# A helical minibinder on the hydrophobic face of a bacterial transcriptional regulator

The surface covered by the binder was a largely hydrophobic patch on a bacterial transcriptional regulator. Two helical stretches supplied most of its leucines, valines and isoleucines, with strand and loop residues at one end and charged side chains around the rim.

Target sequence: MLVRPRCFFMLDSLITSKTRLRLLVKFFINADNHSHLRGLAEEFGESTNAIRKELNNLSEAGYLQKASEKNRISYSANTRHPLFFSLQDIIRKYIGLDTLVEEVLNRMGDVESVILTGDYANGLDTGTIDVSIKGNALNEEYLDILGKRIQEMIDRKVNFTVLGDNSQSGIILYNKAAE

Starting binder, 63 residues: QPPSRMAIVRLALFTFALIAAADDDDLSDSQKRRKYESAKRIFIRSGGTEEDGEEQIEKIAAQ

This is the structural model for those sequences.
């Protein structure tokens, strides 16, 4: 069973543990972030055992470093890891796109998912960006206006298709249920 | 050299965010400017360039 990501880049195909992905986001989005086991378990709503397992895995692989902080172990990203900058770059792109989508969704209605389809989903820049939207009470008039405004600013046509009960394959740009 | 799919999608999403802020009649000019700059920071963090970010903000502010 595939866990649907909230973000475009399908990191879940590379990082199948949701807990591991959350930890990587936490520590690699900003290398100055420090946390301890209990704080992470509370933040993620997960058991301390699940968090501890992934902290150990990432530390053992050298992605996280430990520091003693009074009576607790503080974790942070190991910026000297050979893959640090590559992983940070991937995480920032993953989170950045999700945040941009969220900014846009505030005006569209009750959006459940947004899926890139068509030529752009297949890696082709043909000038038309096809986007399928599933949700309730969607503002279709605003979608049309938005598409025209985007075309004026970036010279690319944006076609919105509203999905009813249908599913659509493509690249997921947003999925509310993937929390 | 043609831009990647990623670059175009990123630019479209950023432009969406700018338009949404610009079209919000409940926002003051200073509130709109703050949203443009916030969206630009996110755009750059996601892999966008400062040049592209500034260009789109200049376009939206001129409208």

The binder's first helix made most of the interface. Its R5, I8 and V9 lay near target L116, Y120 and the G123–D125 loop. Further along, binder L13 met target L100 and V101, while binder T15, F16 and I19 faced the target helix carrying L146, I150 and M153. The binder's second helix added contacts around target L100, and its third reached target M153.

All structures and outcomes here were computed, and none was tested experimentally. Each candidate was compared with its parent sequence, the best design at that point.

## 1. I19K

With I19K, predicted affinity for the target worsened sharply. In the parent sequence, this first-helix isoleucine lay against target L146, R149, I150 and M153. With lysine, the binder could not be placed reliably. A positive charge among nonpolar side chains, and beside an arginine, was probably too costly to bury. I19 stayed.

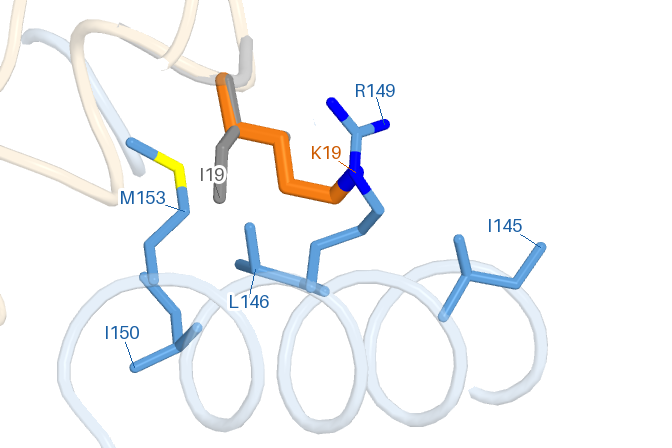
I19K laid onto the parent's pose, with the old side chain in gray, the new one in orange, and target L146, R149, I150 and M153 in blue. Throughout, dashed lines are the polar contacts of just the one model drawn; a bond that most other predictions lack is treated as absent in the text.

## 2. L13I

The change to L13I tightened the binder's modelled hold on the target. Both side chains touched target L100 and V101 from the middle of the first helix. Elsewhere, binder D24 gained a salt bridge to target R107 and binder S46 reached target K93, while binder I42 lost target T99. Moving the branch point may have subtly reseated the helix. This candidate became the parent sequence.

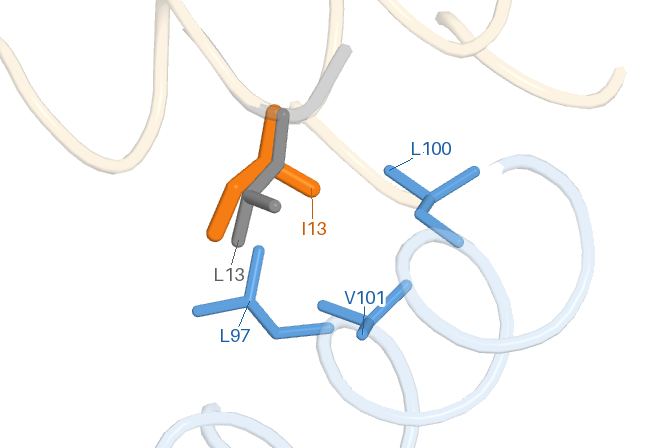
L13I beside target L97, L100 and V101.

## 3. F16M

The F16M candidate was expected to bind on par with the parent sequence. The phenylalanine had reached target V104, L146, I150, V158 and F160, and methionine kept only V104, L146 and I150. A flexible nonpolar chain seemed an adequate substitute, suggesting that the reach to V158 and F160 brought little net benefit. The mutation was not kept.

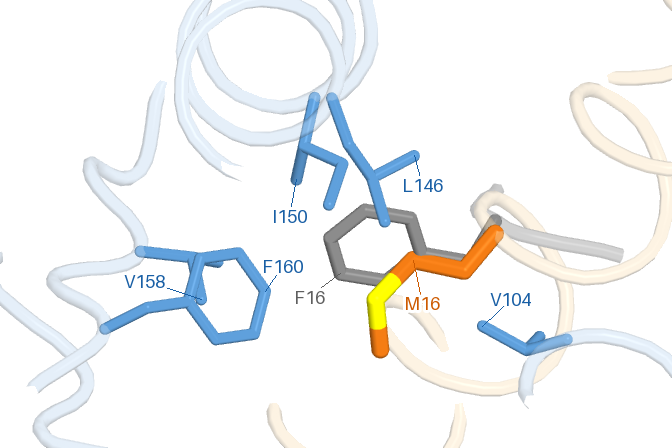
F16M among target V104, L146, I150, V158 and F160.

## 4. I42E

The verdict on I42E was greatly reduced predicted binding. I42, on the binder's second helix, had rested against target G96 and L100, and the glutamate candidate gave no dependable binding geometry. A glycine and a leucine offer a carboxylate little in exchange for the water it must shed, which probably explained the loss. I42 was retained.

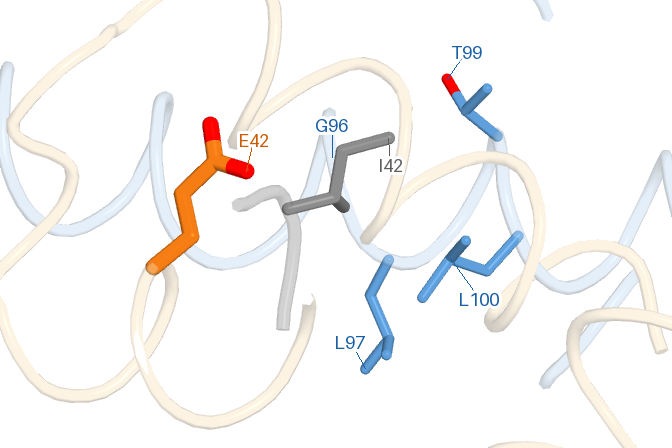
I42E laid onto the parent's pose, with target G96, L97, T99 and L100.

## 5. I8L

For I8L, computed affinity fell steeply. Early in the first helix, isoleucine had contacted target Y120 and R156, whereas leucine contacted Y120 and D125. Binder R5 also shifted, leaving target G123 and reaching A121 and I171. Leucine's shape may have altered how this end of the helix sat, although the contacts did not explain so large a drop. The parent sequence stood.

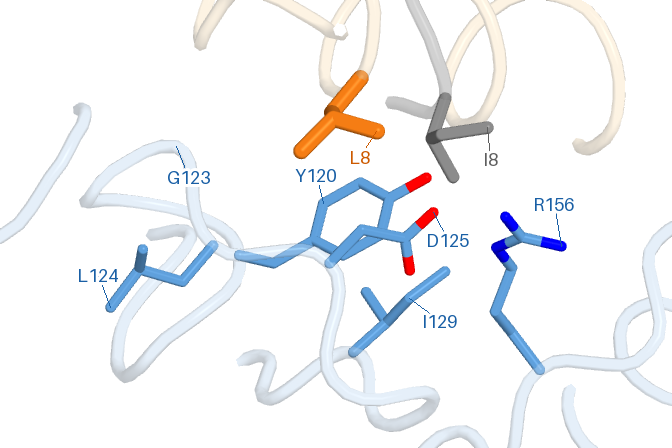
I8L with target Y120, D125, I129 and R156.

## 6. K59I

The effect of K59I was a looser predicted hold. From the third helix, lysine had both leaned on target M153 and hydrogen-bonded to its backbone. Isoleucine preserved the nonpolar contact, but its side chain cannot donate a hydrogen bond. The salt bridge between binder D24 and target R107 also disappeared, so either loss could have contributed. K59 stayed.

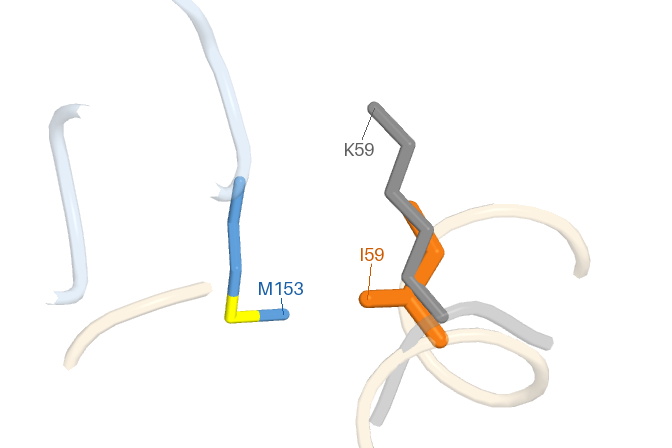
K59I next to target M153.

## 7. I42R

The I42R candidate was predicted to bind far more weakly than the parent sequence. Once again, replacing the isoleucine that covered target G96 and L100 left the binder without a trustworthy placement. Since both charges fared badly, the likely problem was putting any charged group on this nonpolar spot. The mutation was dropped.

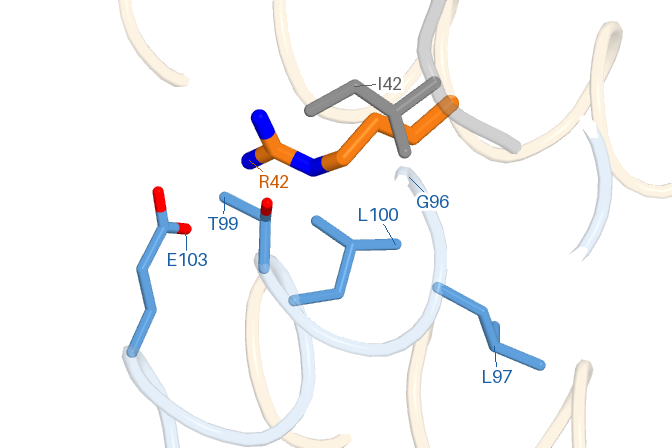
I42R laid onto the parent's pose, with target G96, T99, L100 and E103.

## 8. A20D

For A20D, the verdict was reduced binding in the model. Late in the first helix, alanine had touched target R107 and hydrogen-bonded to it through the backbone. Aspartate kept that bond, contacted target V104 and formed a salt bridge to R107, but binder D24 lost its own bridge to that arginine. The candidate apparently just traded ion pairs while bringing a charge up against a valine. A20 remained.

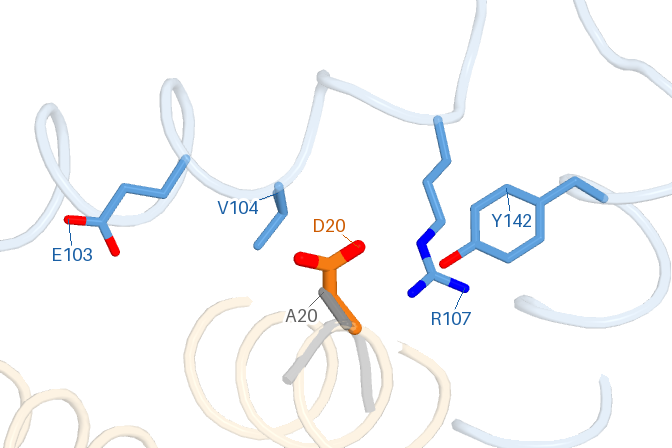
A20D with target E103, V104, R107 and Y142.

## 9. F16Y

With F16Y, predicted affinity dropped by a large margin. Tyrosine hydrogen-bonded to the backbone of target V104 and touched V104, M108 and L146, giving up phenylalanine's contacts with I150, V158 and F160. The bridge from binder D24 to target R107 was lost too. Accommodating the hydroxyl seemingly redirected the ring, at a cost the new bond did not repay. The parent sequence was unchanged.

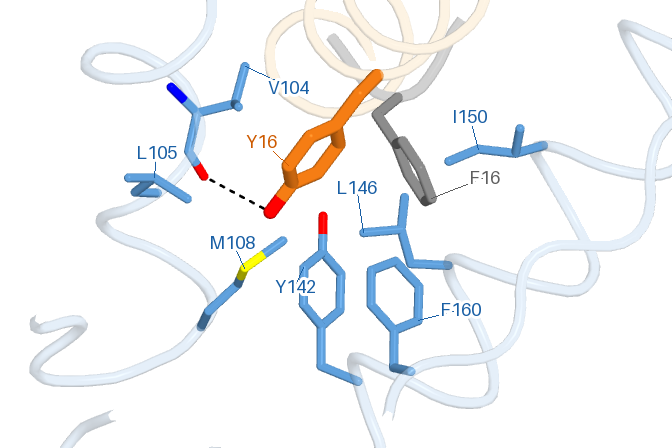
F16Y among target V104, M108, L146, I150 and F160.

## 10. I13A

The I13A mutation left the modelled hold neither tighter nor looser. Alanine still touched target L100 but no longer reached V101, and binder V9 picked up target Y120. Bulk at position 13 therefore looked dispensable, and isoleucine's earlier advantage may have come from relieving an awkward leucine fit. I13 was kept.

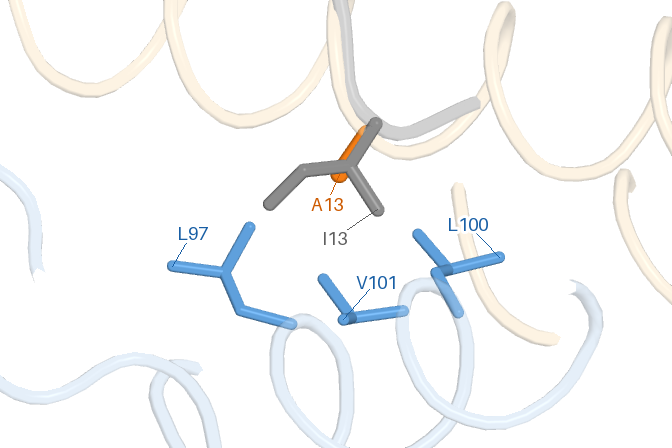
I13A beside target L97, L100 and V101.

## 11. R5P

The R5P candidate was expected to bind more strongly than the parent sequence. Arginine had contacted target Y120 and G123 and hydrogen-bonded to the Y120 backbone. Proline lost that bond but lay along Y120, G123, L124 and D125, while binder V9 gained contact with Y120. Proline is well tolerated in a helix's first turn, and its compact ring probably fitted closely against the target loop. R5P joined L13I in the parent sequence.

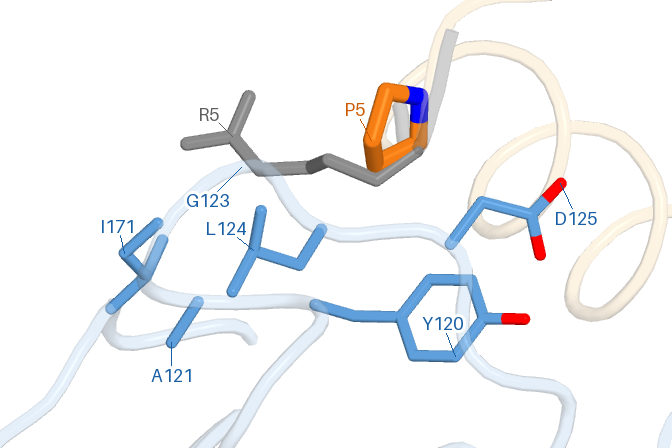
R5P with target Y120, G123, L124 and D125.

## 12. P5Y

The computed verdict on P5Y was reduced binding. Tyrosine retained target Y120 and G123 but lost L124 and D125. More distant contacts went as well, including binder R10 with target L97 and binder S46 with target K93. Like arginine, this large side chain seemed to follow the loop less well than proline. P5 stayed.

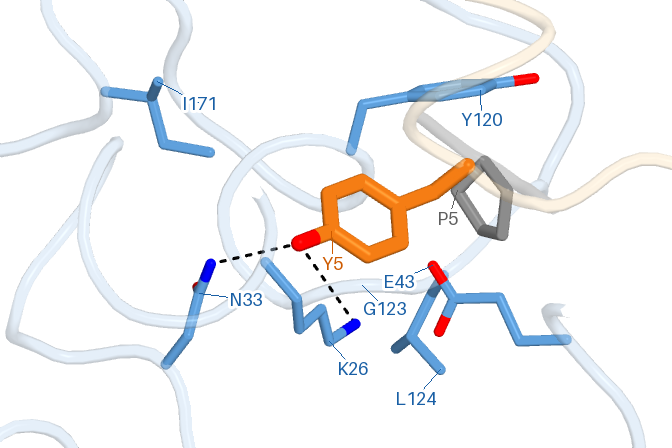
P5Y with the parent binder laid onto the new pose, showing target Y120, G123, L124 and I171.

## 13. A17S

Predicted affinity was maintained with A17S. This first-helix alanine only grazed target L100 and V104, and serine brushed the same residues along with E103. A small hydroxyl at so loose a contact could presumably stay hydrated, with little gained or lost. The parent sequence kept A17.

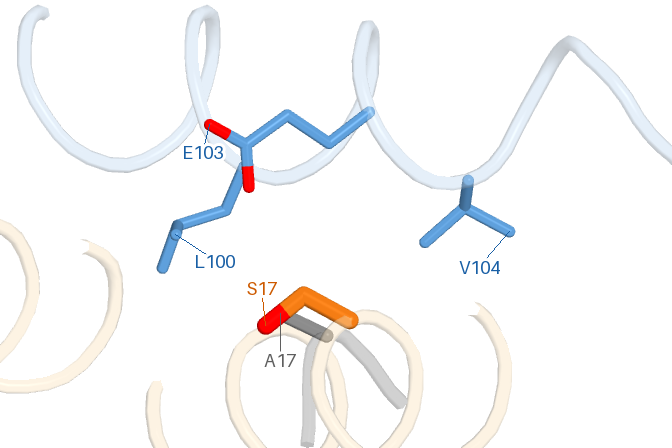
A17S near target L100, E103 and V104.

## 14. F16A

The change to F16A made the predicted hold tighter. Alanine kept target V104 and I150 and gave up L146 and F160, while neighbouring binder A17 settled against target L100. Removing the ring may have let the helix sit closer, though the contacts alone did not establish that. With methionine neutral and tyrosine strongly disfavored, the site seemed to suit a nonpolar residue without rewarding size. F16A was carried forward.

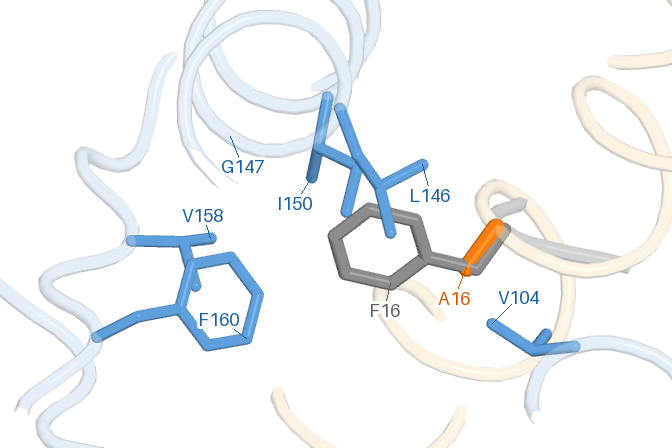
F16A among target V104, L146, I150 and F160.

## 15. I13V

The I13V candidate was predicted to bind about as well as the parent sequence. Valine preserved the contacts with target L100 and V101 and added L97, while binder A17 lost its contact with L100. Being nonpolar and β-branched like isoleucine, it probably presented much the same surface. It was not adopted.

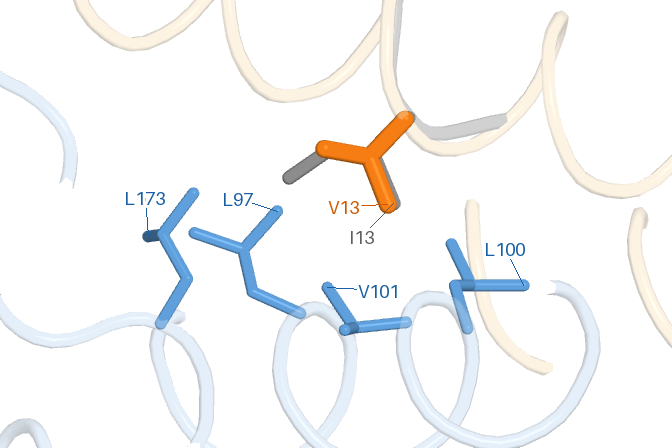
I13V with target L97, L100, V101 and L173.

## 16. F14S

The verdict on F14S was essentially unchanged predicted binding. Either side chain only skimmed target L100 from the first helix. A close approach between the positive charges of binder R10 and target K93 disappeared, without evident benefit. Position 14 appeared to contribute little to the interface, and F14 was left in place.

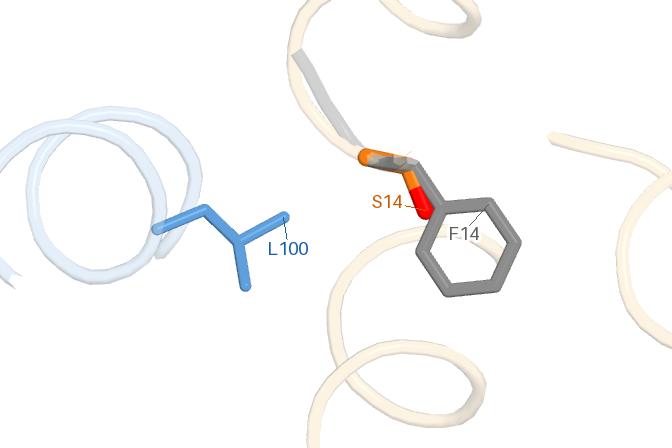
F14S near target L100.

## 17. I8W

With I8W, computed affinity held steady. Isoleucine had touched target Y120, D125 and R156 in this parent sequence. Tryptophan kept Y120 and R156, reached I154 and hydrogen-bonded to D125. Both tolerated residues contacted R156, which leucine had lost, hinting that shape mattered more than volume, although leucine was tried in an earlier parent. I8 was retained.

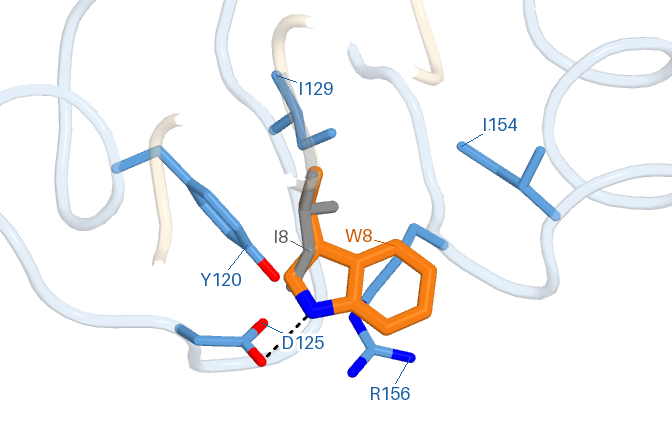
I8W with target Y120, D125, I154 and R156.

## The best design and what the target favors

The best design was R5P/L13I/F16A, which had a confidently modelled interface and was predicted to bind far better than the starting binder.

Final sequence: QPPSPMAIVRLAIFTAALIAAADDDDLSDSQKRRKYESAKRIFIRSGGTEEDGEEQIEKIAAQ

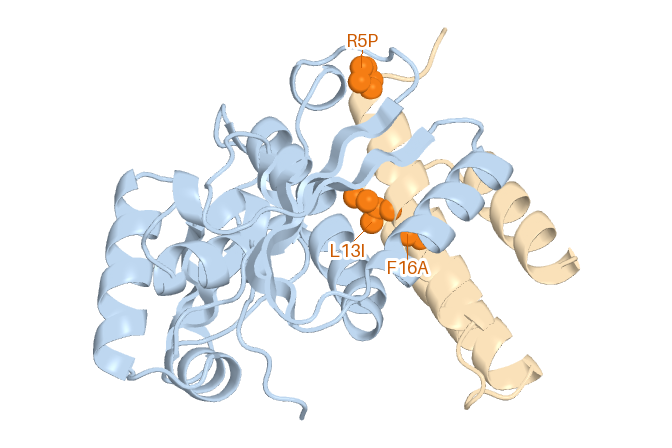
The whole final complex, with the target in pale blue, the binder in pale orange and the R5P/L13I/F16A side chains as orange spheres.

The predictions favored a first helix with a closely fitting nonpolar face. That meant proline at binder position 5 against the target's G123–D125 loop, alanine at 16 between target V104 and I150, and isoleucine at 19 against target L146, I150 and M153. Binder position 8 accepted isoleucine or tryptophan, and position 13 accepted isoleucine, valine or alanine. Positions 14 and 17 tolerated serine in the parents tested.

On the binder's other helices, the predictions favored a hydrophobic I42 over target G96 and L100, and a lysine at 59 that could hydrogen-bond to the backbone of target M153. Binder D23 and Q63 made polar contacts with target R149 in both the starting and final designs, though neither was varied.

The substitutions to avoid, by these predictions, were lysine at binder position 19, either charge at 42, leucine at 8 and tyrosine at 16, with smaller penalties for aspartate at 20, isoleucine at 59, leucine at 13 and arginine or tyrosine at 5. On this surface, fit appeared to count for more than added bulk or an extra polar bond.